A lysine in a loop of the Metanogen output domain-containing protein from Thermoprotei marked this site. The starting antibody Fv met it with a heavy-chain aspartate and tyrosine, while the light chain covered a neighbouring hydrophobic patch and helix. Nothing was measured in a laboratory: every structure and effect was computed.

Target: MDNCELRLNFLRAVYSEICGIGVLTEGVVYQASQAVGRIFAENIGQTPALEAIKTALKKIGLEDFNVQRGEHEDFIVEIGASQCLICSFKEKPLPDFCPIPGFLCSILEKATGKIVFPLRWENRRFVVHENAKCRIKIRVYQSRSKG

Starting Fv, numbered sequentially along each chain: VH: EVQLQESGPSLVKPSQTLSLTCSVTGDSVTSNAWSWIRKFPGNKLEYMGYIDLEGDAYYHPSLKSRISITRDTSKNQHYLQLSSVTTEDTATYYCANFQLEYWGEGTLVTVSA VL: DIVLTQSPATLSVTPGDSVSLSCRASQSVYGNLHWYQQKSHESPRLLIKYGTERASGIPSRFSGSGSGTDFTLSINSVETEDFGMYFCQQRSLPPLTFGGGTKLEIK

A model of the two together, with the target as the first chain:
């Protein structure tokens, strides 16, 4: 195990203990992750929304993902569960503690100039884990004049 | 540094269309999204709408039948039109970027017979 | 629509006092809450973005805290230039809305 992997495992362990203390909520994680996403959005610059998401995911080291458009011009992002550093560290998904929704919402806000917010799944969270994938749906609130 | 300046008439008669121009310097009108905001007598602020990077506009639902926000890329300007005005539309009108970090100086528009 | 309720409506203080202004949202806006100052005959000025981040050029006596539904703008040692209106704004969900404002005035 190289030094990078050792450091990552240490940080994942610390994060897991913070989650257990009960000071983190989905909202707090979302807010912190938005701040990180704004930094990445500025570094990426102005690019089309689909490309911006793919570039941002690659810049945080993800390779197993799919991004597609849904109804109401939503973005649906699927990430292979084996690449999720937080969920793969625990034996089960931790949807309350996923930084990806807030991160991507900031990317999309920069790329579109629109209000952006993640939708909740049936589990009442921003992230659902099914079939070895994490799924996130993000609403981009559209102009009324667009068909 | 981005600078914004509103221009247009200060007096409009009821039932007419209010038309305002926002001139943008220090940035391209196509590189950002741009907002219109108004402040009523009594210090109440209303976010009227914005035009996005693709030139599509979003409007406050209470205004959607009367408002139009457009842009002219060659003049580096964006515009507000508000039709069928009444005295209740008397306000100071501001243009700003989408994030409301840069604001114009504002222009008082009085709707009066 | 997300309603933002600011309190108090008016706050009368002496320069040097420290004050806190409240903004409460009718539902969670997470961290998408921003604070603006507007002095007489001036345009609004962004003070605090995303609940806690000072905007560029804003003096350190201004600070923001809170998340979710309850937000506070604090001014440590009010200066004479700080008197005016203070507004919060949410950008979590359309329509974007402002609070009713707090007037900070000299006692």
């Amino acid at each position: 195990m190289d030094n990078c992997e050792l450091r990552l495992n240490f940080l994942r362990a610390v994060y897991s203990e913070i989650c257990g203390i009960g000071v983190l909520t989905e909202g707090v994680v979302y807010q912190a992750s938005q701040a990180v996403g704004r930094i990445f959005a500025e570094n990426i610059g102005q690019t089309p929304a689909l490309e911006a998401i793919k570039t941002a995911l690659k810049k945080i080291g993800l390779e197993d993902f799919n991004v597609q458009r849904g109804e109401h011009e939503d973005f649906i992002v699927e990430i292979g569960a084996s690449q999720c550093l937080i969920c793969s560290f625990k034996e089960k998904p931790l949807p309350d503690f996923c930084p990806i929704p807030g991160f991507l919402c900031s990317i999309l806000e920069k790329a579109t100039g629109k209000i952006v917010f993640p939708l909740r799944w049936e589990n009442r969270r921003f992230v659902v884990h099914e079939n070895a994938k994490c799924r996130i749906k993000i609403r981009v609130y559209q102009s009324r004049s667009k068909g | 540094e981005v600078q914004l300046q509103e221009s247009g008439p200060s007096l409009v008669k009821p039932s007419q269309t209010l038309s305002l121009t926002c001139s943008v310097t220090g940035d391209s009108v196509t590189s950002n999204a741009w907002s219109w905001i108004r402040k009523f007598p009594g210090n109440k602020l209303e976010y009227m709408g914005y035009i996005d990077l693709e030139g599509d506009a979003y409007y406050h639902p209470s205004l959607k039948s009367r408002i139009s926000i457009t842009r002219d890329t060659s003049k580096n300007q964006h515009y507000l039109q508000l039709s069928s005005v009444t005295t209740e539309d008397t306000a100071t009108y501001y243009c700003a970027n989408f994030q409301l970090e840069y604001w114009g100086e504002g222009t008082l528009v009085t709707v009066s017979a | 629509d997300i309603v933002l309720t600011q309190s108090p409506a008016t706050l009368s203080v002496t320069p040097g006092d420290s004050v806190s202004l409240s903004c409460r949202a009718s539902q969670s806006v997470y961290g998408n809450l921003h604070w603006y100052q507007q002095k007489s005959h001036e345009s609004p000025r962004l003070l605090i973005k995303y609940g806690t981040e000072r905007a560029s050029g804003i003096p350190s006596r201004f600070s923001g805290s809170g998340s979710g539904t309850d937000f506070t703008l604090s001014i440590n040692s009010v200066e004479t230039e700080d008197f005016g209106m203070y507004f919060c704004q949410q950008r979590s969900l359309p329509p974007l809305t402002f609070g009713g404002g707090t007037k900070l005035e000299i006692k």

The first candidate was light-chain p.Asn32Ser in CDR-L1, where the asparagine had hydrogen-bonded to target Gln34. This change within the binding region was predicted to disfavor binding, and was dropped. No reliable pose emerged, but serine was probably too short to reach the glutamine.

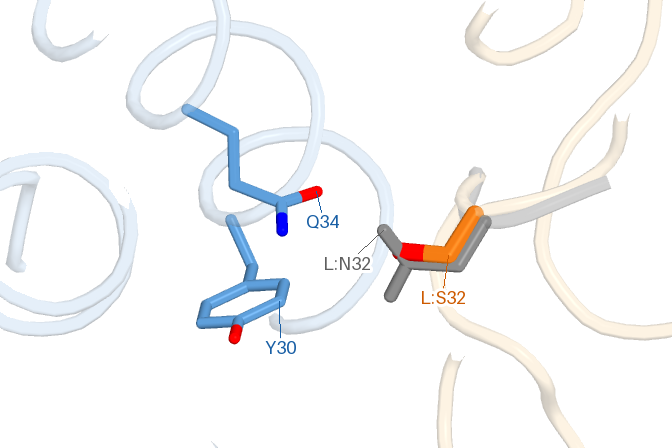
Light-chain p.Asn32Ser is shown with the old side chain gray, the new one orange, and target Tyr30 and Gln34 blue. Dashes in these pictures mark polar contacts in a single prediction; the text counts only contacts that most of the models share.

Next, heavy-chain p.Leu53Phe/p.Gln99Tyr came with light-chain p.Leu93Met. Leu53 in CDR-H2 had rested on target Gln46, Gln99 in CDR-H3 had lacked a lasting partner, and Leu93 in CDR-L3 had covered target Phe117 and Tyr141. Predicted affinity improved, and this became the parent sequence. The phenylalanine spread across target Gln46, Ala111, Thr112 and Gly113, the tyrosine reached target Glu109, and the methionine kept only target Phe117. Added packing plausibly outweighed the losses, which included the light-chain Asn32 hydrogen bond, though no single change could be credited.

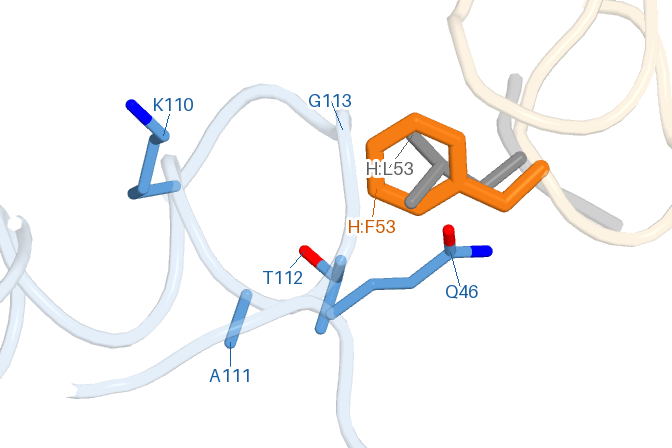
Heavy-chain p.Leu53Phe is shown beside target Gln46, Ala111, Thr112 and Gly113.

Heavy-chain p.Asp56Asn was then combined with light-chain p.Tyr50Leu/p.Ser92Arg. Asp56 had formed a salt bridge with target Arg144, Tyr50 in CDR-L2 had lain against target Arg38, and Ser92 had grazed target Phe117. Relative to the parent sequence, this candidate was expected to bind far worse. It could not be placed with confidence; losing an acid and adding an arginine may have suited this basic surface poorly.

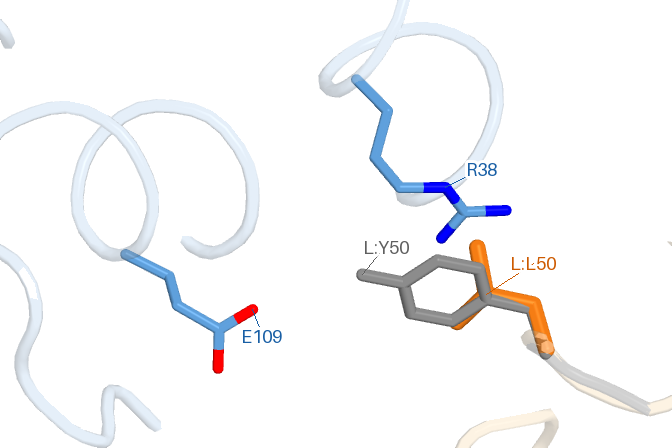
Light-chain p.Tyr50Leu is overlaid on the parent pose near target Arg38 and Glu109.

In heavy-chain p.Asp52Glu/p.Tyr58Trp/p.Phe98Leu, the aspartate had paired with target Lys114, the tyrosine had leaned on target Tyr141, and the phenylalanine had spanned target Glu109, Gly113, Lys114 and Ile115. The changes were predicted to leave a far poorer binder. Without a trustworthy pose, one could only suspect that resizing these side chains spoiled a close fit around the lysine's loop.

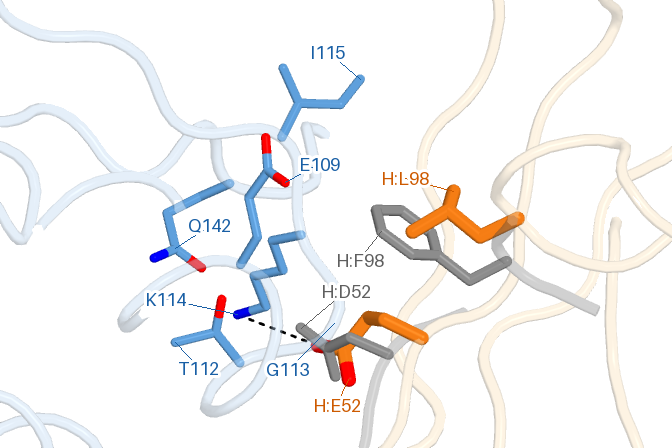
Heavy-chain p.Asp52Glu/p.Phe98Leu is shown with target Glu109, Gly113, Lys114 and Ile115.

Heavy-chain p.Thr30Ser removed a methyl group from a CDR-H1 residue that had only brushed target Gln46. It seemed to leave computed affinity about where it was, so the parent sequence stayed. The serine made a backbone hydrogen bond to that glutamine. Elsewhere, heavy-chain Tyr58 gained target Gln142 and heavy-chain Phe53 lost target Ala111, perhaps an even trade.

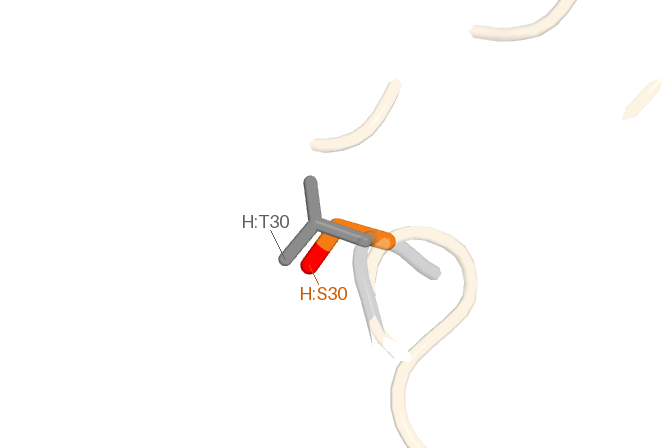
Heavy-chain p.Thr30Ser is shown with no target residue near enough to draw.

Heavy-chain p.Tyr50Phe took the hydroxyl off a CDR-H2 ring that had sat against target Lys114 and Ile115. Following this change, the complex was predicted to be far less stable. No dependable pose remained. Since only the hydroxyl differed, the position appeared to need a polar group.

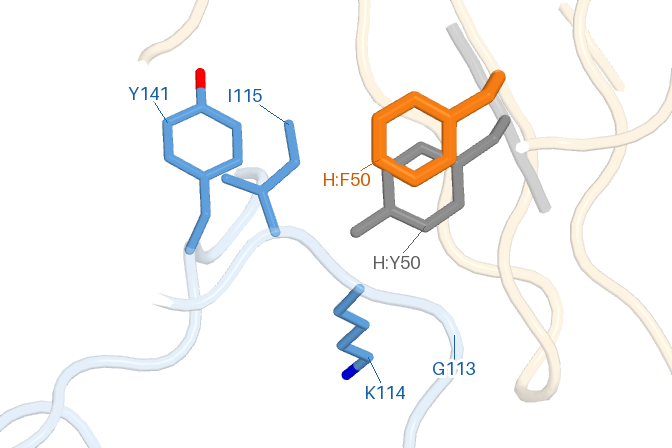
Heavy-chain p.Tyr50Phe is shown among target Gly113, Lys114, Ile115 and Tyr141.

Heavy-chain p.Tyr50Gln/p.Tyr58His/p.Tyr99Ser replaced that same tyrosine and those lying on target Tyr141 and Glu109. Together the changes were predicted to disfavor binding. Gln50 merely skimmed target Gly113 and Lys114, and Ser99 held no persistent contact. His58 lay along target Tyr141, Gln142 and Ser143, hydrogen-bonding to the serine's backbone, but that apparently did not repay the lost aromatic packing.

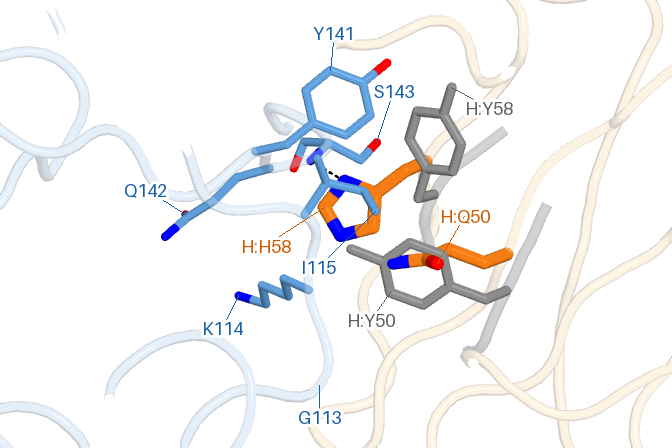
Heavy-chain p.Tyr50Gln/p.Tyr58His is shown with target Gly113, Lys114, Tyr141 and Ser143.

Heavy-chain p.Thr30Gln/p.Tyr50Phe/p.Phe98Tyr altered the threonine near target Gln46 and both rings that had contacted target Lys114 and Ile115. Predicted affinity was severely compromised, and the binding geometry was uncertain. The phenylalanine at position 50 had been damaging alone and could account for this, so little was learned about its companions.

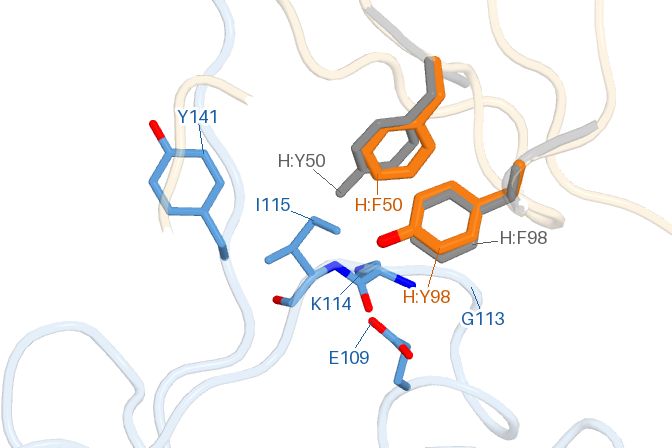
Heavy-chain p.Tyr50Phe/p.Phe98Tyr is overlaid on the parent pose by target Glu109, Lys114 and Ile115.

Heavy-chain p.Tyr50His/p.Phe53Met/p.Tyr59Phe lay wholly in CDR-H2. Tyr50 had contacted target Lys114 and Ile115, Phe53 had covered target Gln46 and Ala111 through Gly113, and Tyr59 had grazed target Ser143 and Ser145. Relative to the parent sequence, this candidate was expected to bind far better, and it took over as parent.

His50 hydrogen-bonded to the backbone of target Gly113 while retaining Ile115. Met53 lay on target Gln46 and Thr112, bonding main chain to main chain with the latter. Phe59 met target Ser143 and Arg144, with a backbone hydrogen bond to the serine. Heavy-chain Glu54 and Asp56 also closed on target Lys114, the aspartate forming a salt bridge, although heavy-chain Phe98 let go of target Lys114 and Ile115. The backbone bonds and a more acidic setting for the lysine probably explained the gain, which belonged to the changes jointly.

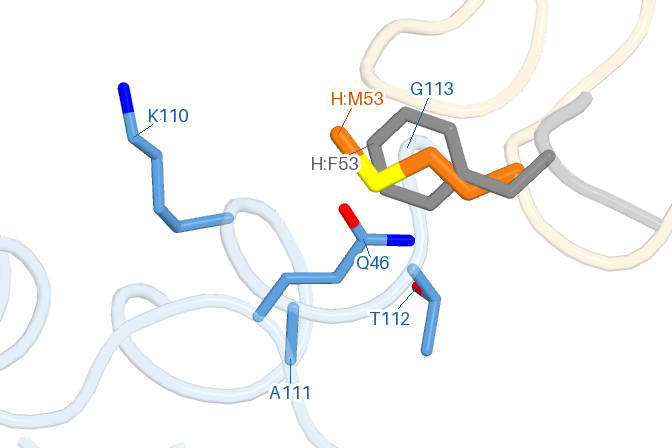
Heavy-chain p.Phe53Met is shown beside target Gln46, Ala111, Thr112 and Gly113.

Light-chain p.Ser92Asn changed a CDR-L3 residue in glancing contact with target Val116 and Phe117. It was predicted to leave a better binder and was carried forward. The asparagine itself only brushed target Tyr30 and Phe117, which hardly explained the result. Light-chain Asn32 regained its hydrogen bond to target Gln34, however, so the benefit may have been indirect.

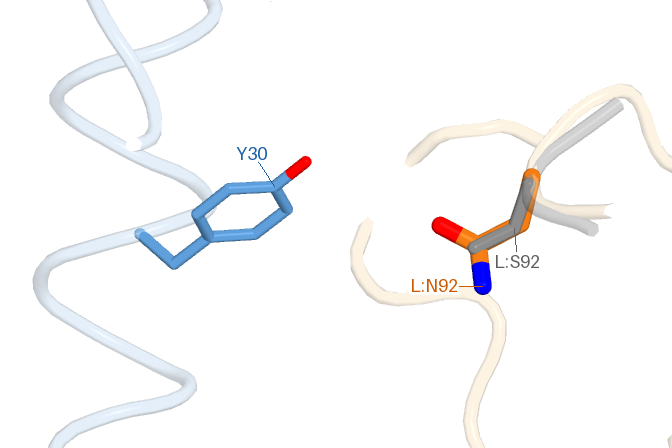
Light-chain p.Ser92Asn is shown next to target Tyr30.

Heavy-chain p.Tyr99Phe was tried with light-chain p.Gly31Pro/p.Pro94Val. Tyr99 had by now hydrogen-bonded to target Glu109, Gly31 had just reached target Gln31, and Pro94 had nestled against target Ile115, Phe117 and Tyr141. The combination seemed to leave computed affinity much lower. No clear pose resulted; the missing hydroxyl could have been responsible, as could loops reshaped by adding one proline and removing another.

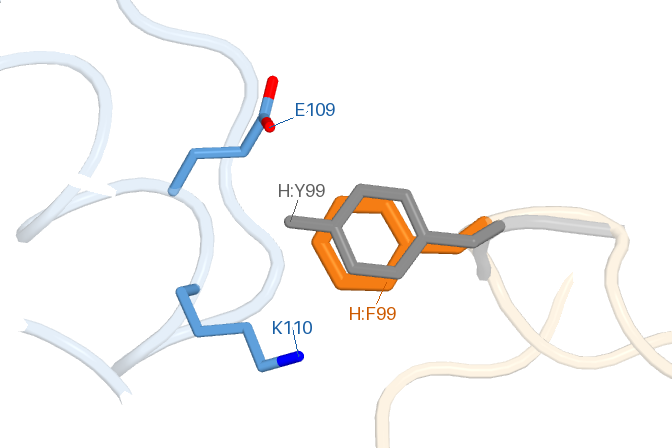
Heavy-chain p.Tyr99Phe is overlaid on the parent pose near target Glu109 and Lys110.

Heavy-chain p.Tyr58Ile put a branched aliphatic side chain where a ring had bridged target Ile115 and Tyr141. Following the change, the modelled complex was far less stable. Of those partners, Ile58 kept only Tyr141. Heavy-chain Thr30, Glu54 and Asp56 also lost contacts with target Gln46, Lys114 and Gln142, respectively, suggesting that the tyrosine had helped seat the surrounding loops.

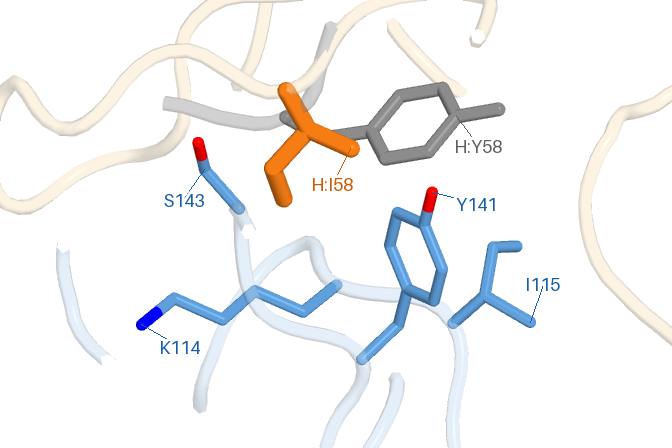
Heavy-chain p.Tyr58Ile is shown with target Lys114, Ile115, Tyr141 and Ser143.

Heavy-chain p.Thr30Asp/p.Asp52Ile came with light-chain p.Tyr50Thr. Thr30 had made a backbone hydrogen bond to target Gln46, Asp52 had touched target Gly113 and paired with Lys114, and the tyrosine had lain on target Arg38. These changes were predicted to disfavor binding strongly. The new contacts could not be assigned, but isoleucine cannot form a salt bridge, making it one likely contributor.

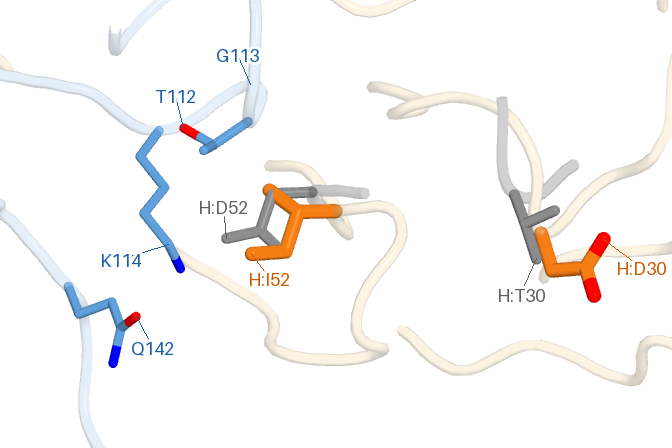
Heavy-chain p.Thr30Asp/p.Asp52Ile is overlaid on the parent pose by target Thr112, Gly113 and Lys114.

Heavy-chain p.Gly55Gln added a side chain at a CDR-H2 position that had no regular target partner. Relative to the parent sequence, it was expected to bind about the same, and it was not kept. The glutamine scarcely reached target Lys146, presumably too peripheral a contact to matter.

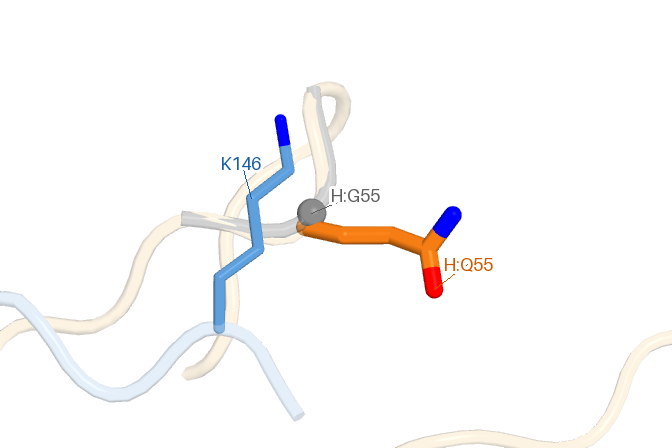
Heavy-chain p.Gly55Gln is shown near target Lys146.

The best design therefore carried heavy-chain p.Tyr50His/p.Leu53Met/p.Tyr59Phe/p.Gln99Tyr and light-chain p.Ser92Asn/p.Leu93Met. It was predicted to bind far better than the starting Fv, with a confidently modelled interface.

Final Fv: VH: EVQLQESGPSLVKPSQTLSLTCSVTGDSVTSNAWSWIRKFPGNKLEYMGHIDMEGDAYFHPSLKSRISITRDTSKNQHYLQLSSVTTEDTATYYCANFYLEYWGEGTLVTVSA VL: DIVLTQSPATLSVTPGDSVSLSCRASQSVYGNLHWYQQKSHESPRLLIKYGTERASGIPSRFSGSGSGTDFTLSINSVETEDFGMYFCQQRNMPPLTFGGGTKLEIK

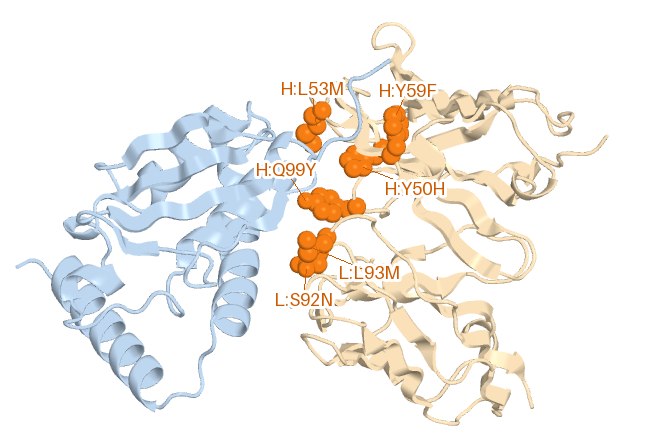
The whole final complex is shown with the target pale blue, the binder pale orange, and side chains differing from the start as orange spheres.

The predictions favored an acidic CDR-H2, with heavy-chain Asp52, Glu54 and Asp56 forming salt bridges to target Lys114. Beside them they favored a hydrogen-bonding ring at heavy-chain position 50, best seen as histidine accompanied by Met53 and Phe59, with backbone bonds to target Thr112, Gly113 and Ser143. The target's hydrophobic patch of Ile115, Phe117 and Tyr141 was best covered by heavy-chain Tyr58 and nonpolar light-chain Met93, Pro94 and Leu96. Aromatic heavy-chain Phe98 and Tyr99 suited target Glu109, light-chain Tyr50 suited target Arg38, and the amide of light-chain Asn32, perhaps helped by Asn92, suited target Gln34.

The clearest things to avoid, each tested alone, were phenylalanine at heavy-chain 50, isoleucine at heavy-chain 58 and serine at light-chain 32. The predictions also argued against replacing heavy-chain Asp52 or Phe98, or light-chain Tyr50 or Pro94, though those were only ever changed alongside other residues.